Mutating an antibody Fv against phage tail assembly chaperone G

The target, phage tail assembly chaperone G from Bacillales, had this sequence: MENSIKITLRIKGENKTFINDFVSARVFKNALSLNKHFSEGRDLGDVTTFEKMVEFICMAFDHKFTVEDVWDGLSAAQIQTEPVRIFNEALSLGGLAVKTPPEEGGNEPGE

The starting Fv had these chains: VH: QVQLQESGPGLVKPSETLSLTCTVSGSILNWFNWHWVRQPPGKGLEGLGVITNDGNAYYNSALMSRVTISKDNSKSQVSLKMSSLTAADTAVYYCARSFVLGQLGVWGQGTTVTVSS VL: DIQMTQSPSSLSASLGDRVTISCSASQGINKLLNWYQQKPDGTVKLLIYYASTLQSGVPSRFSGSGSGTDYTLTISSLQPEDIATYYCQQGQMLPATFGGGTKLEIK

A model of the two together, with the target as the first chain:
């Protein structure tokens, strides 16, 4: 997680995990471009919005799978969460991460 | 395009609970972070808090005991509740959207709330 | 919460003037600093994000700079439509926090 991104897709009935342990500057650049797009409110909130993020996922994993593999390999529930998770991780690896305050009352062991 | 519309009561009494709703059109709620920001008359913008895409909420530390932000995906709504109102809570209340970096790129028009006995 | 200090609180300038507004954060915010324009009717819009990147449709007379804790917004040649109140906001740590605002008036 800290130095890589990964995604699990169901391919031919089996779960297959893909890992990218070298997230390129090109991936980071594309993440910034999408951030600008969504910041401006130009997204349509329809299938084209999902298509943009699916294309990003494929590029973020160096095209080790196709856009069709993503559409077929993520469940209807996963498409609601996985694109943004991967997007956030790619930005964070490039040093752009929004921080949250320490969690109150939720102590880790040895705090 | 993405549109945000705040709604709720214009007048509420001290000690009561304020409930506001931001109705969102043209956006996927679980991909974005949703902010509430207020502005008392003649004063500046004050962030109240945010509910992030994953459902966690983070509040202004001065107000966190009185503020709750939630969302309802089926209604495409983000809600603000604020308890123990006083006259100091009189303000225009805005909702706004950010993506994964913290700029608020889309804003609602705001709704005026007056707290008066 | 990260405190944002904005100065001046108000400013009066002539058309064509160069205007500079300052914003300071209580800790480093890694250029995650945004600027907003609020028109007199209450409409708020994003002008600049990530310290220096202009939002689409924002005139090039607006620019932003800074790093660490100190940031500035500059209007190179003031126009009549720039009558507004300007706010900085940090995006480094949730929740968002704003500067106190700078009310800009034209003489």
């Amino acid at each position: 997680m800290e130095n890589s991104i990964k995604i699990t897709l169901r391919i031919k009935g089996e779960n297959k995990t893909f890992i990218n342990d070298f997230v390129s500057a090109r991936v980071f650049k594309n993440a910034l471009s999408l951030n600008k797009h969504f910041s401006e409110g130009r997204d349509l909130g329809d299938v084209t919005t999902f298509e943009k993020m699916v294309e990003f996922i494929c590029m973020a994993f160096d095209h080790k799978f196709t856009v069709e593999d993503v559409w077929d390999g993520l469940s209807a529930a996963q498409i609601q969460t996985e694109p943004v998770r991967i997007f956030n991780e790619a930005l964070s690896l490039g040093g752009l991460a929004v921080k949250t305050p320490p969690e109150e009352g939720g102590n880790e062991p040895g705090e | 395009q993405v549109q945000l519309q705040e709604s709720g009561p214009g007048l509420v009494k001290p000690s009561e609970t304020l409930s506001l709703t931001c109705t969102v059109s043209g956006s996927i709620l679980n991909w974005f972070n949703w902010h509430w920001v207020r502005q008392p008359p003649g004063k500046g913008l004050e962030g109240l808090g945010v509910i992030t895409n994953d459902g966690n909420a983070y509040y202004n530390s001065a107000l966190m005991s009185r503020v709750t932000i939630s969302k309802d995906n089926s209604k495409s709504q983000v809600s603000l509740k604020m308890s123990s109102l006083t006259a100091a809570d009189t303000a225009v209340y805005y909702c706004a959207r950010s993506f994964v970096l913290g700029q608020l790129g889309v804003w609602g028009q705001g709704t005026t709330v007056t707290v008066s006995s | 919460d990260i405190q944002m200090t904005q100065s001046p609180s108000s400013l009066s300038a002539s058309l064509g003037d160069r205007v500079t507004i300052s914003c300071s954060a209580s800790q480093g915010i890694n250029k995650l600093l945004n600027w907003y324009q609020q028109k007199p009717d209450g409409t708020v819009k994003l002008l600049i994000y990530y310290a220096s990147t202009l939002q689409s449709g924002v005139p090039s007379r607006f620019s932003g700079s800074g790093s660490g804790t100190d940031y500035t917004l500059t209007i190179s040649s003031l126009q009549p439509e720039d009558i507004a109140t300007y706010y900085c906001q940090q995006g480094q740590m949730l929740p968002a926090t704003f500067g106190g605002g700078t009310k800009l008036e034209i003489k």

The site combined a helical surface with neighboring loops. In the starting model, VH W31 and VH F99 lay against a largely hydrophobic patch that included target F38, F50, M53, V84 and F87, while VH R97 formed a salt bridge with target D43. VL met target K36 and E40 on one side and the loop from L96 to K99 on the other. Residues are numbered sequentially along each chain, without an antibody numbering scheme. All structures and outcomes here were computed, and none was tested by experiment. Each round was compared with the parent sequence, meaning the best design up to that point.

Round 1 combined VH V100->R and VH G105->L, both in CDR-H3. V100 had rested against target F87, N88 and L91, and G105 had only grazed target S39. Predicted binding was far weaker, and the pair was dropped. The complex could not be modelled with confidence, leaving no new contacts to read. A long, charged arginine may have suited the greasy patch poorly, or leucine may have disturbed a loop shape that needed glycine.

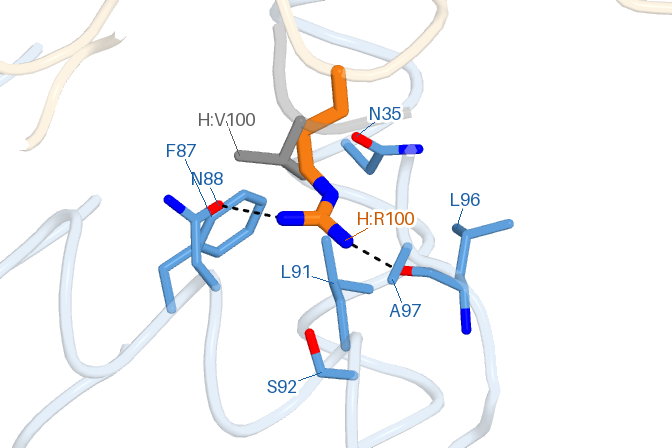
VH V100->R beside target F87, N88 and L91, with the old side chain gray, the new one orange and target residues blue. Only one of the repeated predictions is pictured each time, with dashes for its possible hydrogen bonds; the discussion ignores those that don't recur across predictions.

Round 2 tried VL Y50->V in CDR-L2, where the tyrosine had touched target L96. Computed binding stayed about the same, and the parent sequence was retained. Valine made no lasting contact with the target, which suggested that the tyrosine had contributed little, perhaps because VH L101 also covered L96.

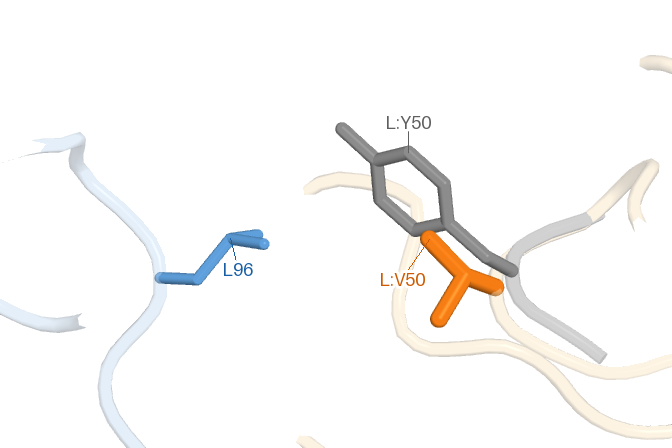
VL Y50->V near target L96.

In round 3, VH I28->H in CDR-H1 came with VL L94->Q in CDR-L3. I28 had lain against target T49 and F50, while L94 had touched target V98 and shared a backbone hydrogen bond with K99. Predicted binding was essentially unchanged, so neither was kept. Histidine touched target D46 and F50, bonding to Q80 and, through its backbone, to D46. Glutamine preserved the contacts of L94. Elsewhere, VH W31 lost target F38 and VL Q92 stopped leaning on K99, so gains and losses may have cancelled.

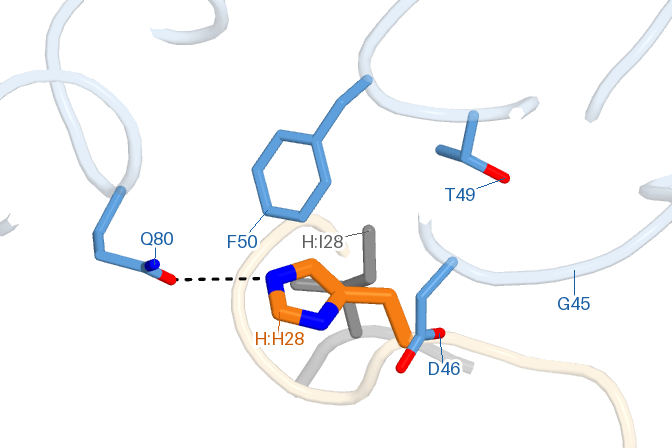
VH I28->H among target D46, T49, F50 and Q80.

Round 4 paired VH F99->Y in CDR-H3 with VL S56->W in CDR-L2. F99 had nestled against target N35, F38 and F87, and S56 had hydrogen-bonded to target E40 through both backbone and side chain. Computed binding went down sharply, and the starting design remained the parent sequence. No reliable placement of the Fv emerged. A hydroxyl buried in the hydrophobic patch or a bulky indole beside E40 could each have been responsible.

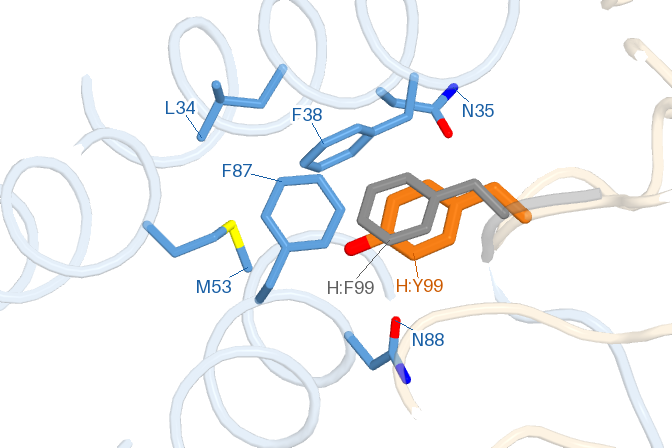
VH F99->Y with target N35, F38 and F87.

Round 5 made VH W31->Y in CDR-H1 together with VL L94->R. W31 had spanned target F38, T49, F50, M53, P83 and V84 and bonded to the backbone of Q80; L94 had met target V98 and K99. Predicted binding was stronger, and both mutations entered the parent sequence. Tyrosine gave up F38 but kept the other packing partners, settled against Q80 and hydrogen-bonded to the backbone of target I79. VH I28 also reached target D46. Arginine made the same contacts as leucine had. The smaller ring may have fitted between the helices more comfortably, but the gain could not be assigned to either mutation alone.

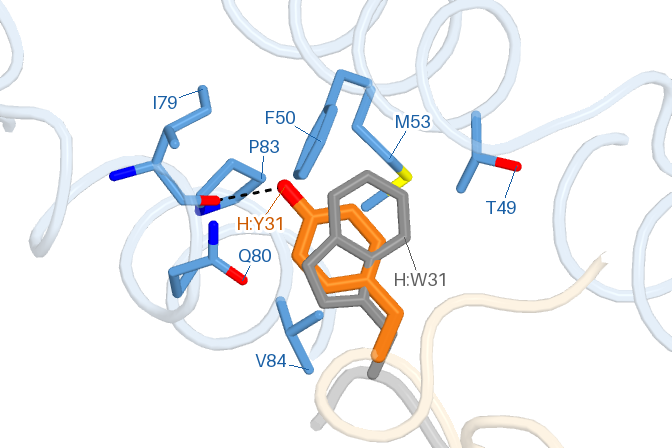
VH W31->Y among target T49, F50, M53, I79, Q80, P83 and V84.

Round 6 tested VH Y31->G, at the tyrosine that lay across target T49, F50, M53, Q80, P83 and V84 and bonded to I79. Computed binding went down, and tyrosine stayed. Glycine only brushed M53, Q80 and V84. The neighboring VH N30 and F32 picked up target Q80 and T49, respectively, but apparently could not replace a ring that had shielded so much hydrophobic surface.

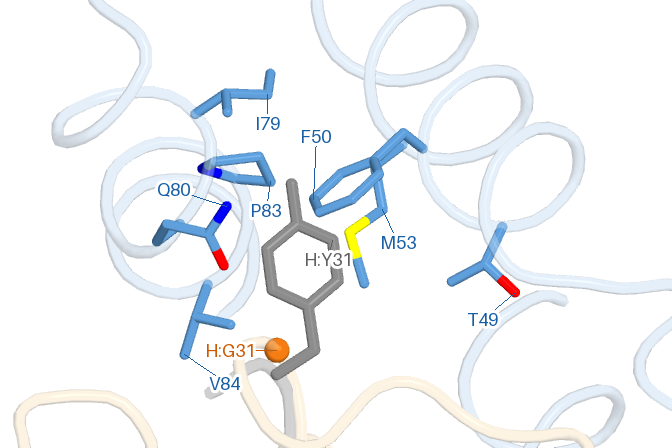
VH Y31->G with target F50, M53, Q80 and V84.

VL S56->N and VL M93->F made up round 7. S56 had been hydrogen-bonded to target E40, and M93, in CDR-L3, had touched target K99. There was no real change in predicted binding, and the pair was set aside. Asparagine still touched E40 but lost the hydrogen bonds. Phenylalanine extended from K99 to target P101 and P102, while VH Y58 lost P101 and VL Q92 lost its packing against K99. The new ring may simply have taken over surface that other residues had covered.

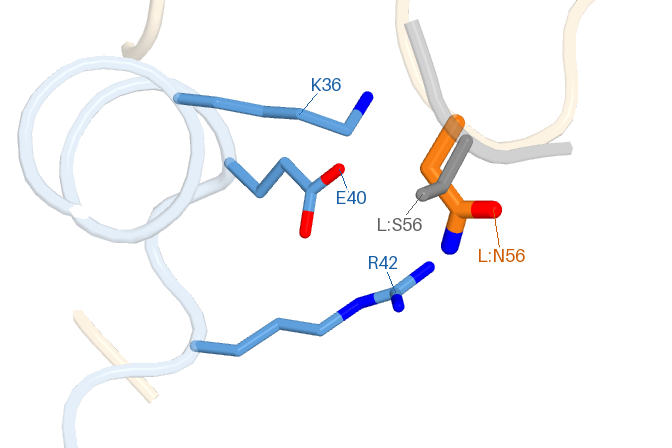
VL S56->N near target K36, E40 and R42.

Round 8 introduced VH L101->I in CDR-H3. Leucine had contacted target N35, L91 and L96, with a backbone hydrogen bond to N35. Computed binding held level, so leucine remained. Isoleucine reached the same residues without that bond, and VL lost some contacts with target K36 and S39. Either aliphatic shape seemed able to cover this spot.

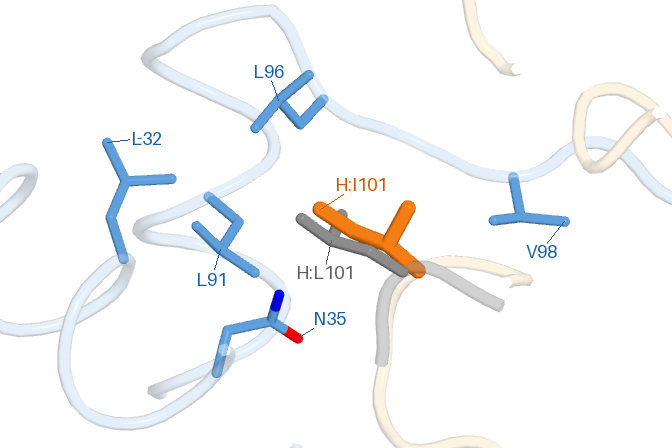
VH L101->I beside target N35, L91 and L96.

In round 9 the mutation was VH I28->S, where isoleucine had touched target D46, T49 and F50. Predicted binding was comparable, and the parent sequence stood. Serine kept only D46, adding a backbone hydrogen bond to it, while VH N30 bonded to target Q80 and VH F32 reached T49. Taken with the earlier histidine, this suggested a tolerant position whose neighbors could compensate.

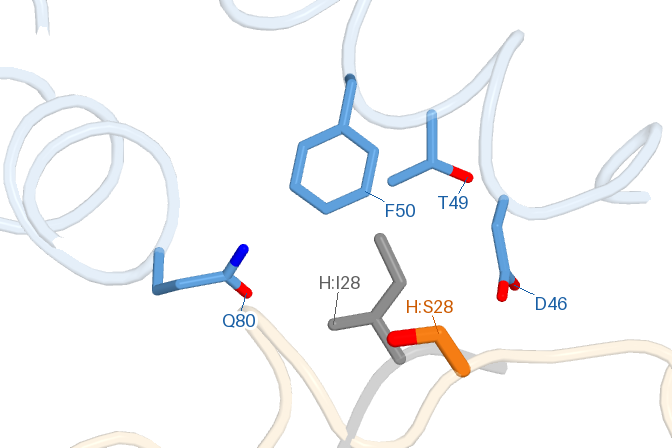
VH I28->S with target D46, T49, F50 and Q80.

Round 10 examined VL Q92->R in CDR-L3. Glutamine had bonded to the backbone of target A97, lain against K99 and paired with it backbone to backbone. Predicted binding came out weaker, and the mutation was discarded. Arginine retained all of these contacts but put its positive charge close to that of K99, making repulsion the likely cause.

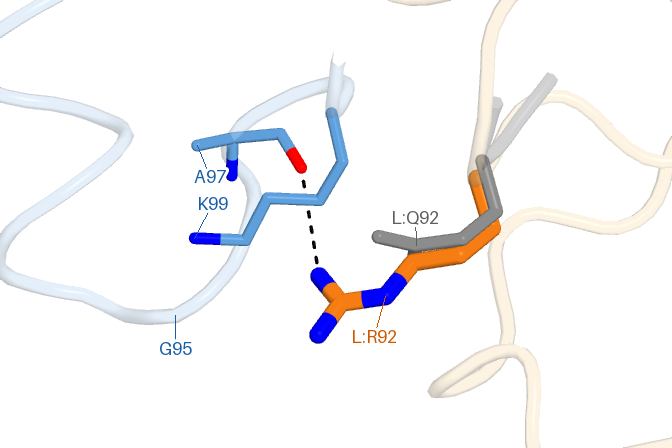
VL Q92->R near target G95, A97 and K99.

Round 11 made VL Q55->K in CDR-L2, where glutamine had touched target E40 and bonded to the backbone of S39. Computed binding went up by a large margin, and K55 joined the parent sequence. Lysine stayed against E40 and lost the S39 bond, while the framework residue VL Y49 gained both packing and a hydrogen bond with E40. VH V2 lost target G41. A positive charge beside the glutamate probably helped, along with the closer engagement of Y49, although no direct salt bridge appeared in the model.

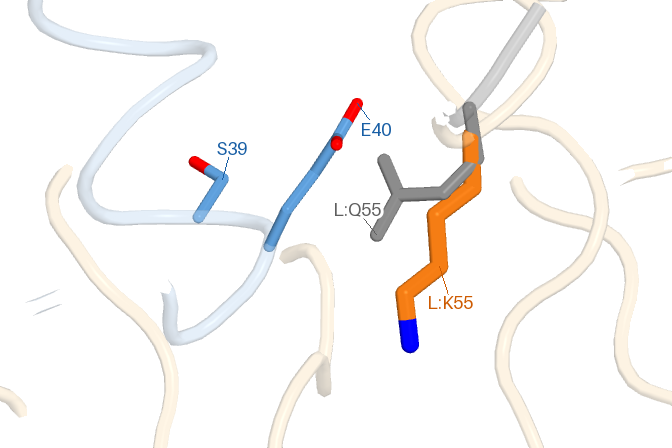
VL Q55->K beside target S39 and E40.

Round 12 changed adjacent CDR-H1 residues, VH N30->I and VH Y31->F. N30 had touched target Q80, and Y31 had covered the patch around F50, M53 and V84 while bonding to I79. Predicted binding barely moved, and neither mutation was carried forward. Isoleucine touched both Q80 and F50. Phenylalanine reproduced the packing of tyrosine without the hydrogen bond. The ring therefore seemed to matter more than the hydroxyl, though I30 could have masked a small loss.

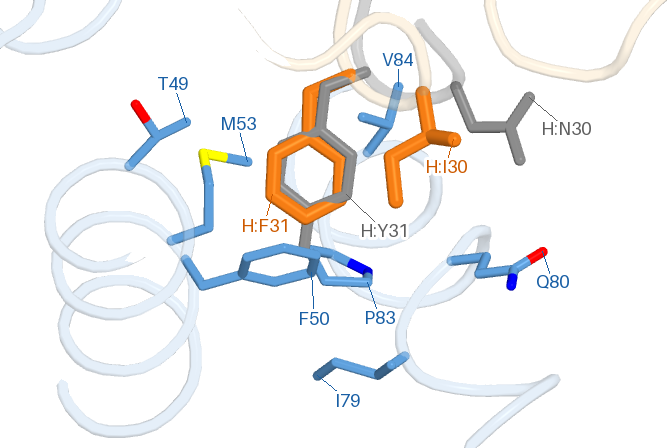
VH Y31->F and VH N30->I with target F50, M53, I79, Q80 and V84.

In round 13, VH F99->M replaced the ring that sat against target N35, F38 and F87. Computed binding dropped, so phenylalanine was kept. Methionine held F38 and F87 but exchanged N35 for S39, and the adjacent VH V100 lost target F87 and L91. A flexible chain probably filled this aromatic pocket less well and gave the loop less support.

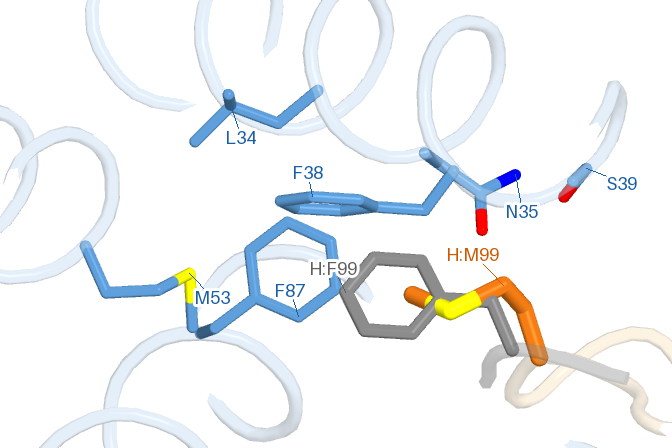
VH F99->M among target N35, F38, S39 and F87.

Round 14 tried VH G102->N in CDR-H3, at a glycine that had scarcely reached target V98. The mutant had stronger predicted binding and became the parent sequence. Asparagine made proper contact with V98. VH Q103 gained hydrogen bonds to target N35 and S39, and VL Q92 bonded to the backbone of A97, although VH V100 lost L91. The added side chain may have filled a gap and steadied the polar contacts around it.

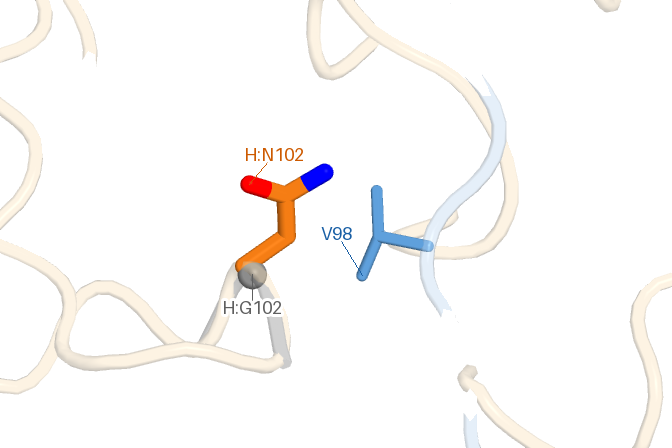
VH G102->N next to target V98.

Round 15 combined VH N30->K with VL Y49->D. N30 had touched target Q80, while Y49 had lain against target K36 and E40 and hydrogen-bonded to E40. Predicted binding was much weaker, and both were rejected. Lysine still touched Q80, but aspartate only skimmed target N35 and S39, and VH Q103 lost its bond to S39. Removing the ring and placing a negative charge near E40 was the more plausible cause, though neither mutation was tested alone.

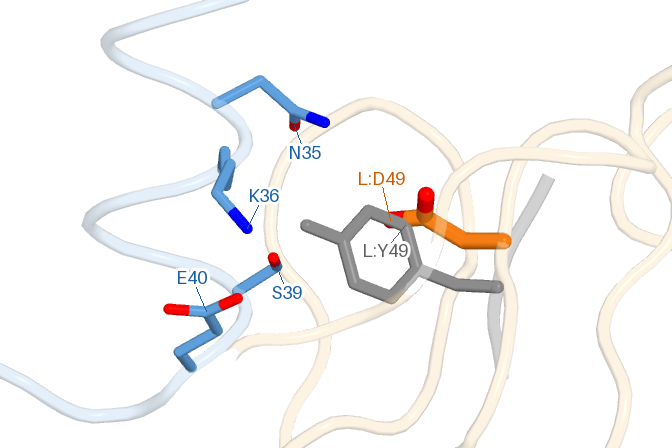
VL Y49->D near target N35, K36, S39 and E40.

Round 16 tested VH N53->D in CDR-H2, where asparagine had been at the very edge of contact with target V84. Computed binding remained much as before, and the parent sequence was left alone. Aspartate was just as marginal, and VH V100 regained target L91. The position probably lay too far out for its charge to matter.

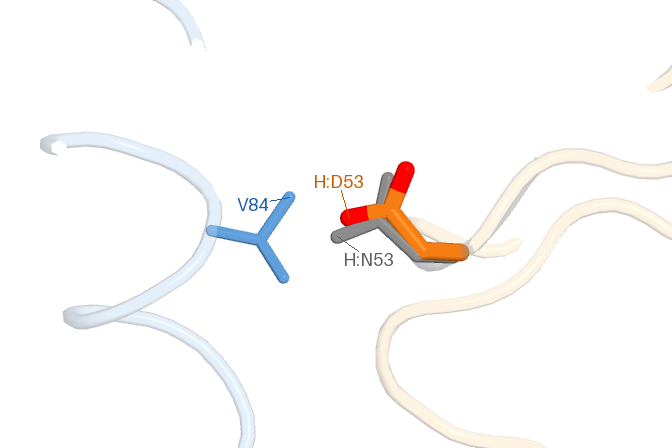
VH N53->D near target V84.

The best design overall came from round 14 and carried VH W31->Y, VH G102->N, VL Q55->K and VL L94->R. Its interface was modelled with confidence, and its predicted binding was far stronger than that of the starting Fv. Its chains were: VH: QVQLQESGPGLVKPSETLSLTCTVSGSILNYFNWHWVRQPPGKGLEGLGVITNDGNAYYNSALMSRVTISKDNSKSQVSLKMSSLTAADTAVYYCARSFVLNQLGVWGQGTTVTVSS VL: DIQMTQSPSSLSASLGDRVTISCSASQGINKLLNWYQQKPDGTVKLLIYYASTLKSGVPSRFSGSGSGTDYTLTISSLQPEDIATYYCQQGQMRPATFGGGTKLEIK

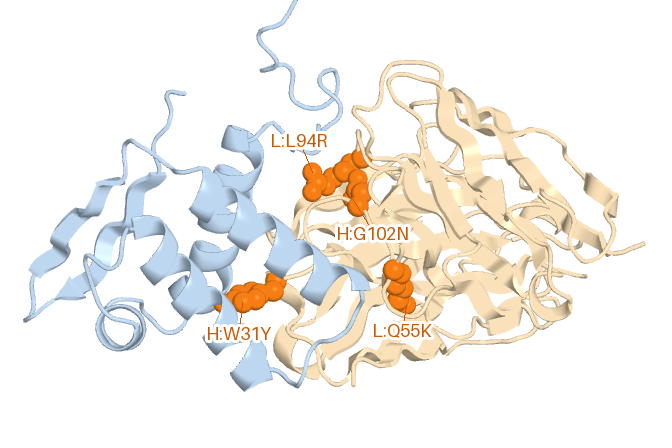
The whole final complex, with the target pale blue, the Fv pale orange and the side chains that differ from the start as orange spheres.

For this target, the predictions favored aromatic rings on the hydrophobic helical surface: tyrosine, or possibly phenylalanine, at VH 31 against target F50, M53 and V84, and phenylalanine at VH 99 against target F38 and F87. Aliphatic residues at VH 100 and 101 covered the adjoining patch, and asparagine was preferred to glycine at VH 102 beside target V98. Around target E40, the favored arrangement was lysine at VL 55 with tyrosine at VL 49. Along the loop at target K99, it was a neutral glutamine at VL 92, with backbone hydrogen bonds from VL 92 and 94. The VH R97 salt bridge to target D43 was present in both the starting and final models but was never tested. VH 28, VH 53 and VL 50 tolerated the substitutions tried without a predicted gain.

The predictions argued against glycine at VH 31, methionine at VH 99 and a positive charge at VL 92. Three pairs also sharply weakened predicted binding, with the blame in each unresolved: VH V100->R with VH G105->L, VH F99->Y with VL S56->W, and VH N30->K with VL Y49->D.